An exposed β-strand edge poses a double problem for a binder: its backbone needs hydrogen-bond partners in the right register, while the greasy side chains around it need cover that does not strand the charges at the rim. The site on this putative endonuclease from Thorsellia anophelis offered such a strand, flanked by helices.

The target sequence was: MIIINDSTSNPITNTDWCLYMIEDRYESIYTGITNNLTKRFLAHQKGKGAKALRGKSPLRIVYVLTELTHKKAAQLEYKIKQLPRAQKLKIILGEFNPLELI

The starting design, a 93-residue minibinder, was: QYIFTMVRIVPKEEAEEVARIIKERMEELVREFYRERGEPVAPFTVEYSIKPGDEPDKARIVYTFRGKGGRRFFFEVGKDPNDVKLFEISSPQ

Computed backbone of the complex, before any changes:
Amino acid sequence: MIIINDSTSNPITNTDWCLYMIEDRYESIYTGITNNLTKRFLAHQKGKGAKALRGKSPLRIVYVLTELTHKKAAQLEYKIKQLPRAQKLKIILGEFNPLELI
Amino acid sequence: QYIFTMVRIVPKEEAEEVARIIKERMEELVREFYRERGEPVAPFTVEYSIKPGDEPDKARIVYTFRGKGGRRFFFEVGKDPNDVKLFEISSPQ
């Protein structure tokens, strides 16, 4: 079988995922992953996204880490959600590499 | 002041060129946003640093956007570093 290269849609090597962080009106940090950041953020703004963000506008995206596979994004999300706020702020400020967590 | 950080993982040998391309595109897009609306360009900076990746042949480019205007932005970058899109986050009030 001859496989024609289509790297943009190949799930095995797909790095279209990102990890992102949103600051809500109470300055709490929400962590999520997506393969379509704009669509996901618009859903959060409309109250159709995560329950944790409903009623907490204005929302701001403060951090994005791109070029992740879904597996790496999911691993990072799990680890980052458990961090204290001070450590999340170090990630946002570029002072700590979150990839060291996985 | 609004801060937005974006990290992109690239091959180490491409990092300096990719960093400059994306920084310049981010700056151009912010200026275009204000000009298209007939507004003075609010003060902002885009800075980057190049740091080791999690593999020996990779680097992390850490971009930091800092804006002092009332407008909030985030950016998406496609597979081509010249494919940068700016999005403005509307304030509900």

All structures and outcomes described here were predicted by computation, and none was checked by experiment.

The binder's first strand paired with the target's, Thr5 and Val7 making backbone hydrogen bonds to target Val62, Val64 and Thr66. On one side, binder Phe74, Glu76 and Phe87 met the helix carrying target Leu37, Thr38 and Phe41. On the other, binder Asp54 and Arg60 reached target Lys72, Asn97 and Leu99. This design was the initial template, the running best from which each variant was made and against which it was judged.

The first variant combined Gln1 to Arg with Arg60 to Glu, and came out far behind in the prediction. Binder Gln1 had only grazed target Arg60, while the binder's own Arg60, on its third strand, had rested against target Asn97. The variant could not be placed reliably on the target, so there were no new contacts to say which change of charge mattered.

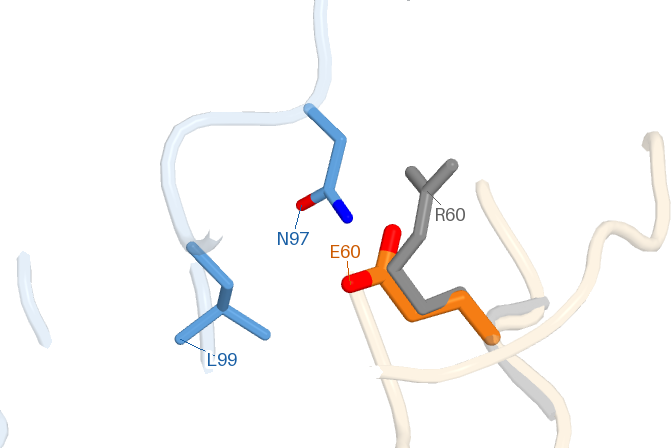
Binder Arg60 to Glu, laid onto the earlier design's pose near target Asn97 and Leu99, with the old side chain gray, the new one orange and target residues blue. These views use one predicted model apiece and draw its polar contacts as dashes; the text counts only contacts that most of the models share.

Arg60 to Gln, together with Phe87 to Leu, was expected to hurt badly. Gln60 hydrogen-bonded to target Asn97, and Leu87, on the fifth strand, still touched target Thr38. Binder Glu55 gained a salt bridge to target Lys72, but Glu76 lost its hydrogen bonds to the backbone of target Leu37 and Thr38. Those bonds suit a carboxylate at the start of a helix, where amides lack partners, and their loss may have outweighed the gains.

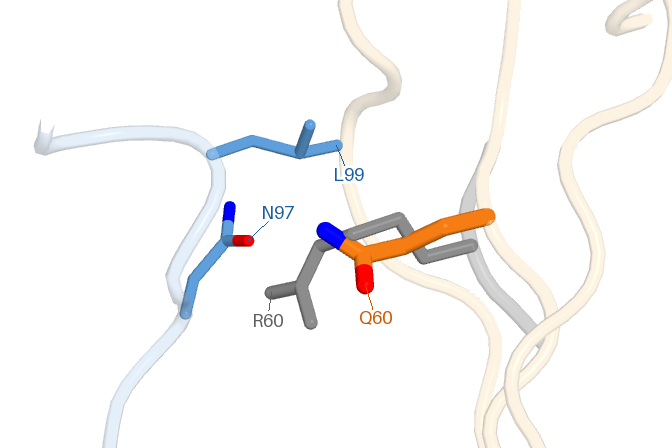
Binder Arg60 to Gln, with target Asn97 and Leu99.

Pairing Ile9 to Thr with Phe87 to Lys also put the design far behind in the prediction. Ile9, on the first strand, had covered target Leu65 and Leu99, whereas the smaller, polar threonine merely brushed target Glu67. Lys87 stayed against target Thr38, but binder Glu76 again lost its bond to the backbone of target Leu37. Uncovering the two leucines was one plausible cost.

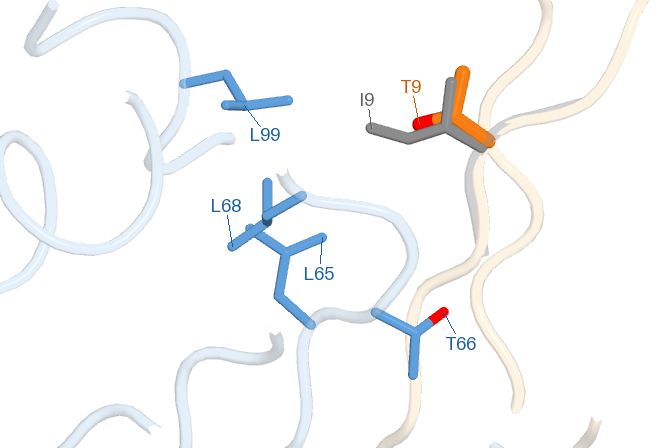
Binder Ile9 to Thr, with target Leu65, Thr66, Leu68 and Leu99.

Phe4 to Trp and Phe74 to Tyr were together expected to hurt. Trp4 kept the phenylalanine's contacts with target Ile61, Val62 and Val64, and Tyr74, on the fourth strand, kept those with target Leu37, Phe41 and Ile61. With the partners unchanged, the contacts did not explain the result, though this nonpolar patch may have had little use for extra bulk or polar atoms.

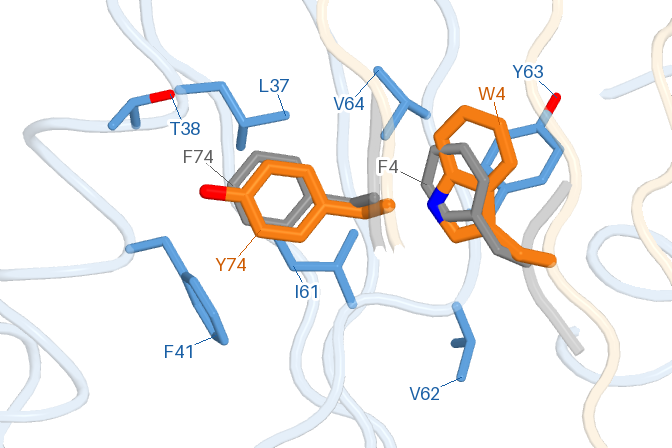
Binder Phe4 to Trp and Phe74 to Tyr, with target Leu37, Phe41, Ile61, Val62 and Val64 among the residues drawn.

The variant carrying Tyr2 to Phe and Val77 to Pro came out ahead in the prediction. Phe2 gave up the tyrosine's hydrogen bond to the backbone of target Ile61 and barely reached target Arg60. On the fourth strand, however, Pro77 settled against target Val64 and Thr66, where valine had made no lasting contact. Binder Ile9 gained a backbone hydrogen bond to target Glu67, and Glu55 a salt bridge to target Lys72. In exchange, Val7 lost one bond to target Thr66, Lys51 its bond to target Gly94, and Phe74 its contact with target Leu37. The proline's new packing was a possible source of the gain, though neither mutation was tried alone. Both entered the template.

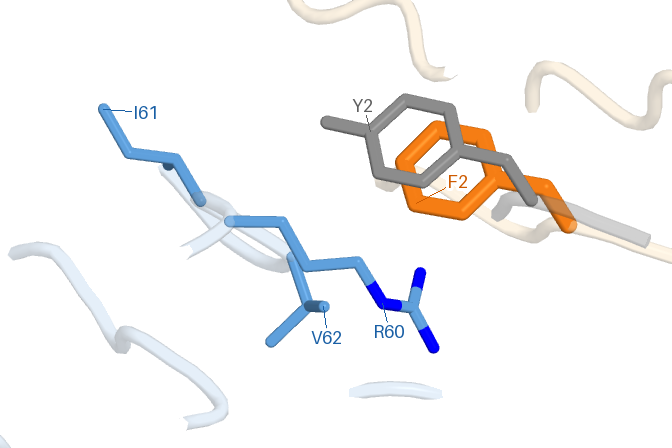
Binder Tyr2 to Phe, with target Arg60, Ile61 and Val62.

With Phe4 to Met and Ile9 to Met, the prediction fell far behind the new template. Met4 touched the same three target strand residues as the ring had. Met9 kept the backbone bond to target Glu67 but lay against Glu67 and Leu99 instead of Leu65, and the salt bridge from binder Glu55 disappeared. Methionine is hydrophobic but flexible, and probably filled these spaces less well than a flat ring and a branched chain.

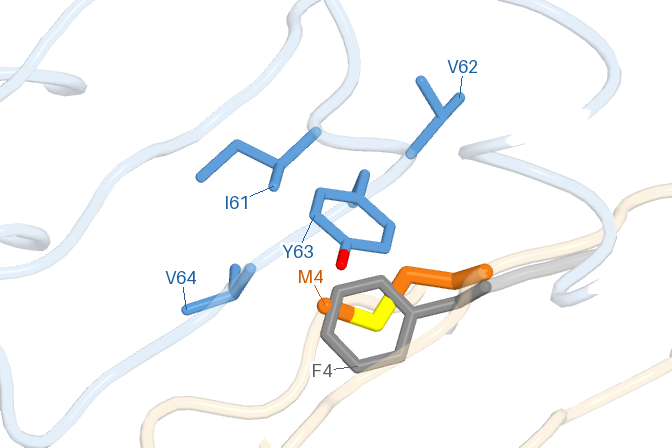
Binder Phe4 to Met, with target Ile61, Val62, Tyr63 and Val64.

A large setback was expected from Val7 to Thr with Asp54 to Ser. Val7 had sat against target Tyr63 and Leu65 within the paired strand, while Asp54, in a loop, had formed a salt bridge with target Lys72 and touched Leu99. No dependable binding geometry emerged for the variant. Putting a hydroxyl into a greasy contact and removing a paired charge could each have contributed.

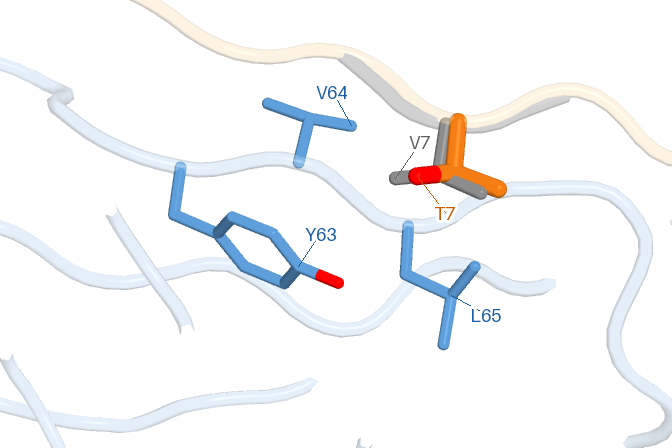
Binder Val7 to Thr, with target Tyr63, Val64 and Leu65.

Swapping two charges, Asp54 to Arg and Arg60 to Glu, left the design behind in the prediction. Arg54 gave up the salt bridge to target Lys72 and hydrogen-bonded to the backbone of target Leu99 and Ile102. Glu60 bonded to target Asn97 but lacked the arginine's packing on Asn97 and Leu99. The new hydrogen bonds apparently did not repay those losses, although Glu60 was here compatible with a defined complex.

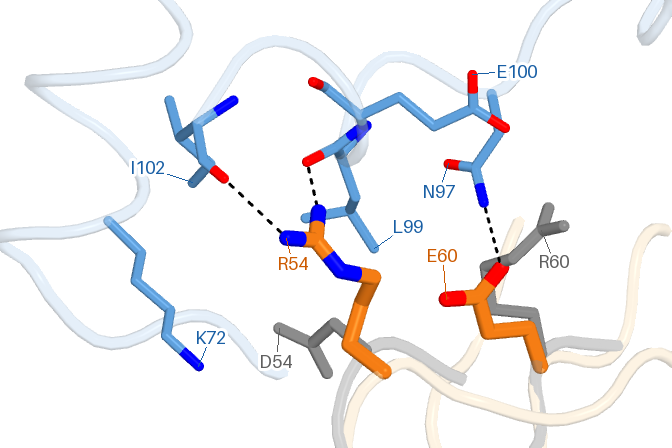
Binder Asp54 to Arg and Arg60 to Glu, with target Lys72, Asn97, Leu99, Glu100 and Ile102.

Phe4 to Gln plus Ile9 to Ser was expected to hurt severely. The original residues had covered target Ile61, Val62, Val64 and Leu65, and with both made polar the binder found no convincing placement. The first strand seemed to need nonpolar side chains as well as backbone pairing.

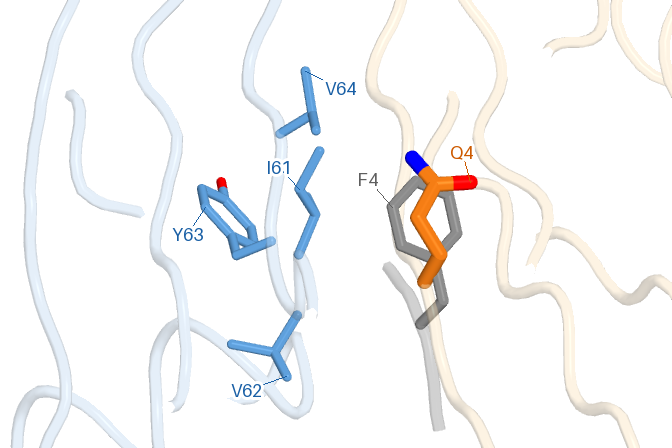
Binder Phe4 to Gln, with target Ile61, Val62, Tyr63 and Val64.

Arg8 to His, accompanied by Phe87 to Asn, came out far behind in the prediction. Arg8 had lain along target Thr66 and Glu67 and formed a salt bridge with the latter, but the shorter, mostly neutral histidine hardly reached either. Asn87 replaced packing on target Thr38 with a hydrogen bond. Among other adjustments, binder Ile9 lost its backbone bond to target Glu67, and binder Arg72 came close to the like-charged target Arg60. Losing both the ion pair and the ring probably counted against the variant.

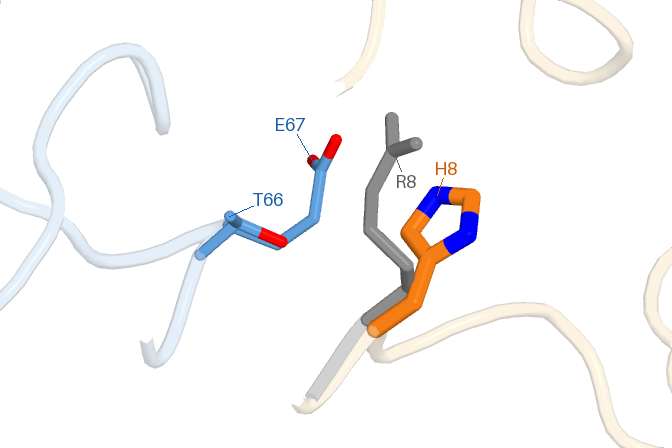
Binder Arg8 to His, with target Thr66 and Glu67.

Thr64 to Ile and Lys85 to Asn were jointly expected to help. Neither binder position had held a persistent contact with the target. Afterward Ile64, on the third strand, just brushed target Leu93, and Asn85, on the fifth, still made none. So little contact did not account for the gain, which may have arisen within the binder's own sheet. The template took on both mutations.

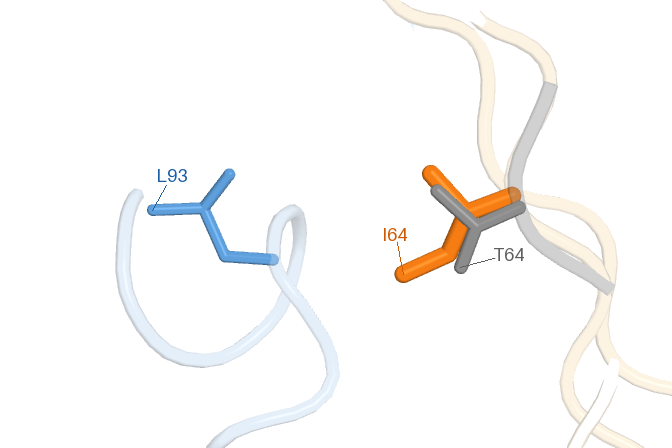
Binder Thr64 to Ile, with target Leu93.

Gly67 to Phe with Ile89 to Ala came out ahead in the prediction. Binder position 67, on the third strand, had no stable target contact before or after. Ile89, in a loop, had touched target Phe41 and Arg60, and alanine kept only Phe41. Meanwhile binder Arg72 gained hydrogen bonds to target Gln45 and the backbone of Leu59, and Phe87 reached target Leu42. The smaller residue may have let its neighbors settle closer, though an effect of Phe67 on the fold could not be excluded. Both were carried into the template.

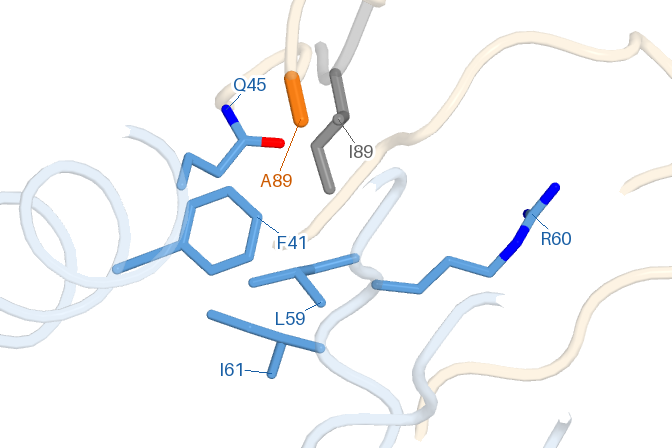
Binder Ile89 to Ala, with target Phe41, Gln45, Leu59, Arg60 and Ile61.

The combination of Ile3 to Gln and Ala89 to His was expected to hurt. Gln3, like the isoleucine, only skimmed the target. His89 made more contact than alanine, lying against target Phe41, Arg60 and Ile61 and bonding to the Ile61 backbone. Yet binder Arg72 lost its hold on target Gln45, Pro58 and Leu59. Since its hydrogen bonds had also been absent with Ile89, bulk at position 89 plausibly competed with the arginine.

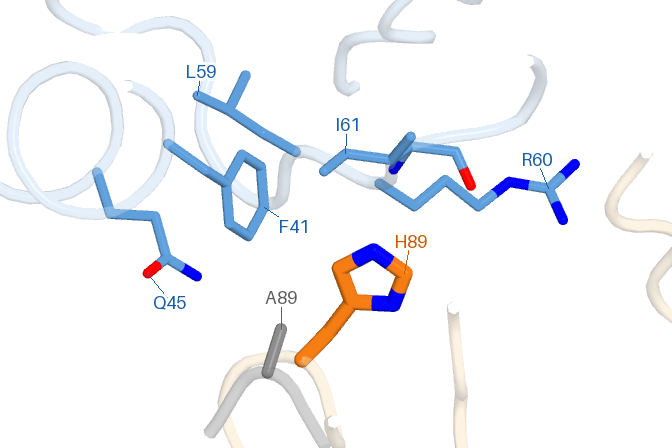
Binder Ala89 to His, with target Phe41, Gln45, Leu59, Arg60 and Ile61.

Val7 to Phe and Arg60 to Gln sent the prediction far behind the template. Phe7 still touched target Tyr63 and Leu65 and added Pro98, but its backbone pairing with target Val64 was gone and the binder shifted. Gln60 traded packing on target Asn97 and Leu99 for a hydrogen bond to Asn97. Binder Ile9 lost its grip on target Leu65 and Glu67, and Glu55 lost its salt bridge. The ring may have been too large to let the strands lie together.

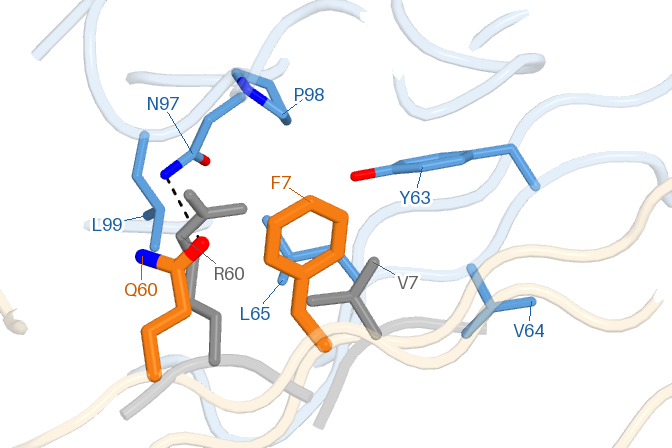
Binder Val7 to Phe and Arg60 to Gln, with target Tyr63, Val64, Leu65, Asn97, Pro98 and Leu99.

Arg72 to Lys alongside Phe74 to Leu came out behind in the prediction. In its loop, binder Arg72 had bonded to target Gln45 and Leu59 and rested on Pro58 and Arg60, whereas lysine retained only Pro58. Phe74 had by then spanned target Leu37, Phe41 and Ile61 again, and leucine reached only Ile61. Charge and hydrophobicity were conserved, so the guanidinium's several donors and the ring's breadth were probably what was missed.

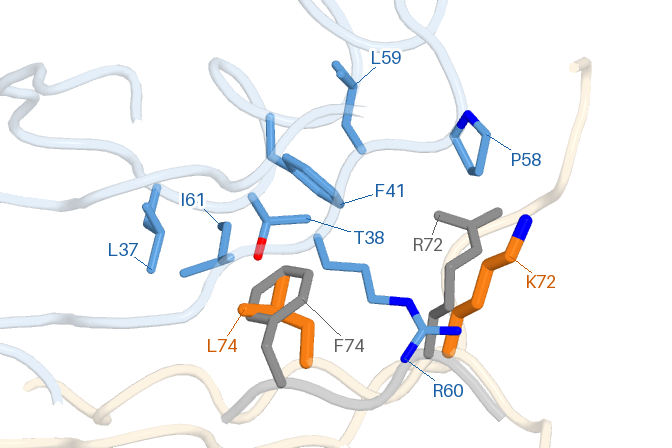
Binder Arg72 to Lys and Phe74 to Leu, with target Leu37, Phe41, Pro58, Leu59, Arg60 and Ile61 among the residues drawn.

Thr5 to Ile with Arg72 to Val was expected to do considerable harm. Ile5 preserved the strand pairing and the contact with target Tyr63, but had no hydroxyl to bond to the backbone of target Ile92. Val72 touched only target Arg60. The binder moved, Glu76 losing its bond to the backbone of target Thr38 and Pro77 its contact with target Val64. Both mutations removed polar anchors, which may have let the binder slip.

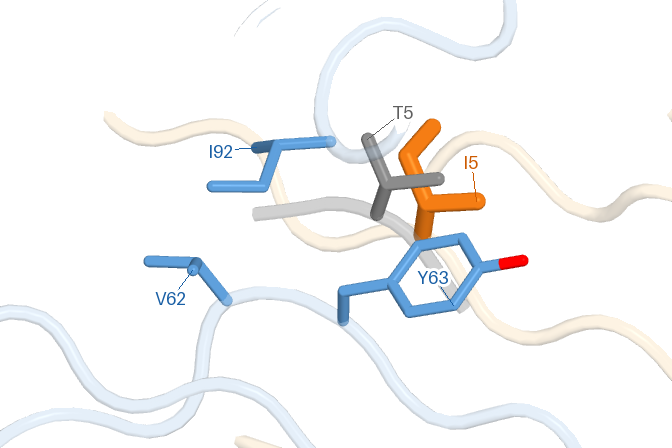
Binder Thr5 to Ile, with target Val62, Tyr63 and Ile92.

The best design overall carried Tyr2 to Phe, Thr64 to Ile, Gly67 to Phe, Val77 to Pro, Lys85 to Asn and Ile89 to Ala. It came out far ahead of the start in the prediction, with a confidently modelled interface.

Its sequence was: QFIFTMVRIVPKEEAEEVARIIKERMEELVREFYRERGEPVAPFTVEYSIKPGDEPDKARIVYIFRFKGGRRFFFEPGKDPNDVNLFEASSPQ

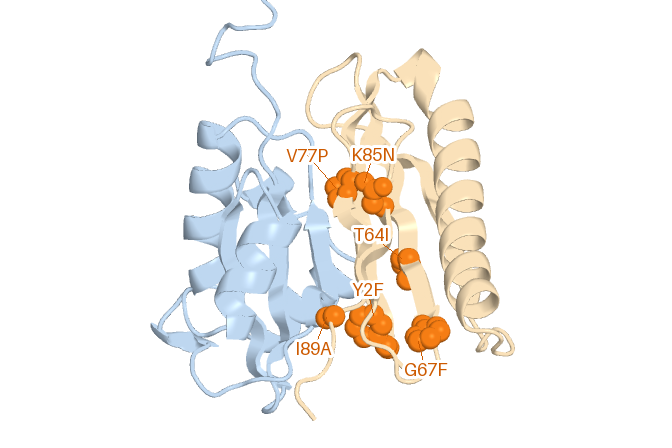
The final complex, with the target pale blue, the binder pale orange and the side chains that differ from the start as orange spheres.

Because mutations always came in pairs, the preferences at individual positions remained inferences. The predictions favored a binder strand paired along target Val62 to Glu67, with Phe4 over the hydrophobic ridge, Thr5 bonding to target Ile92, a compact nonpolar Val7 and a branched Ile9 against target Leu65. Toward the helix, they favored binder Phe74 and Phe87 for broad cover and Glu76 at target Thr38, with Pro77 against the target strand and a small residue at 89 apparently leaving room for Arg72 to bond to target Gln45 and Leu59. At the rim, they favored binder Arg8 opposite target Glu67, binder Asp54 and Glu55 opposite target Lys72, and binder Arg60 across target Asn97 and Leu99. They weighed against polar or flexible replacements in the hydrophobic contacts, extra bulk at binder positions 7 and 89, and trading established packing or salt bridges for isolated hydrogen bonds.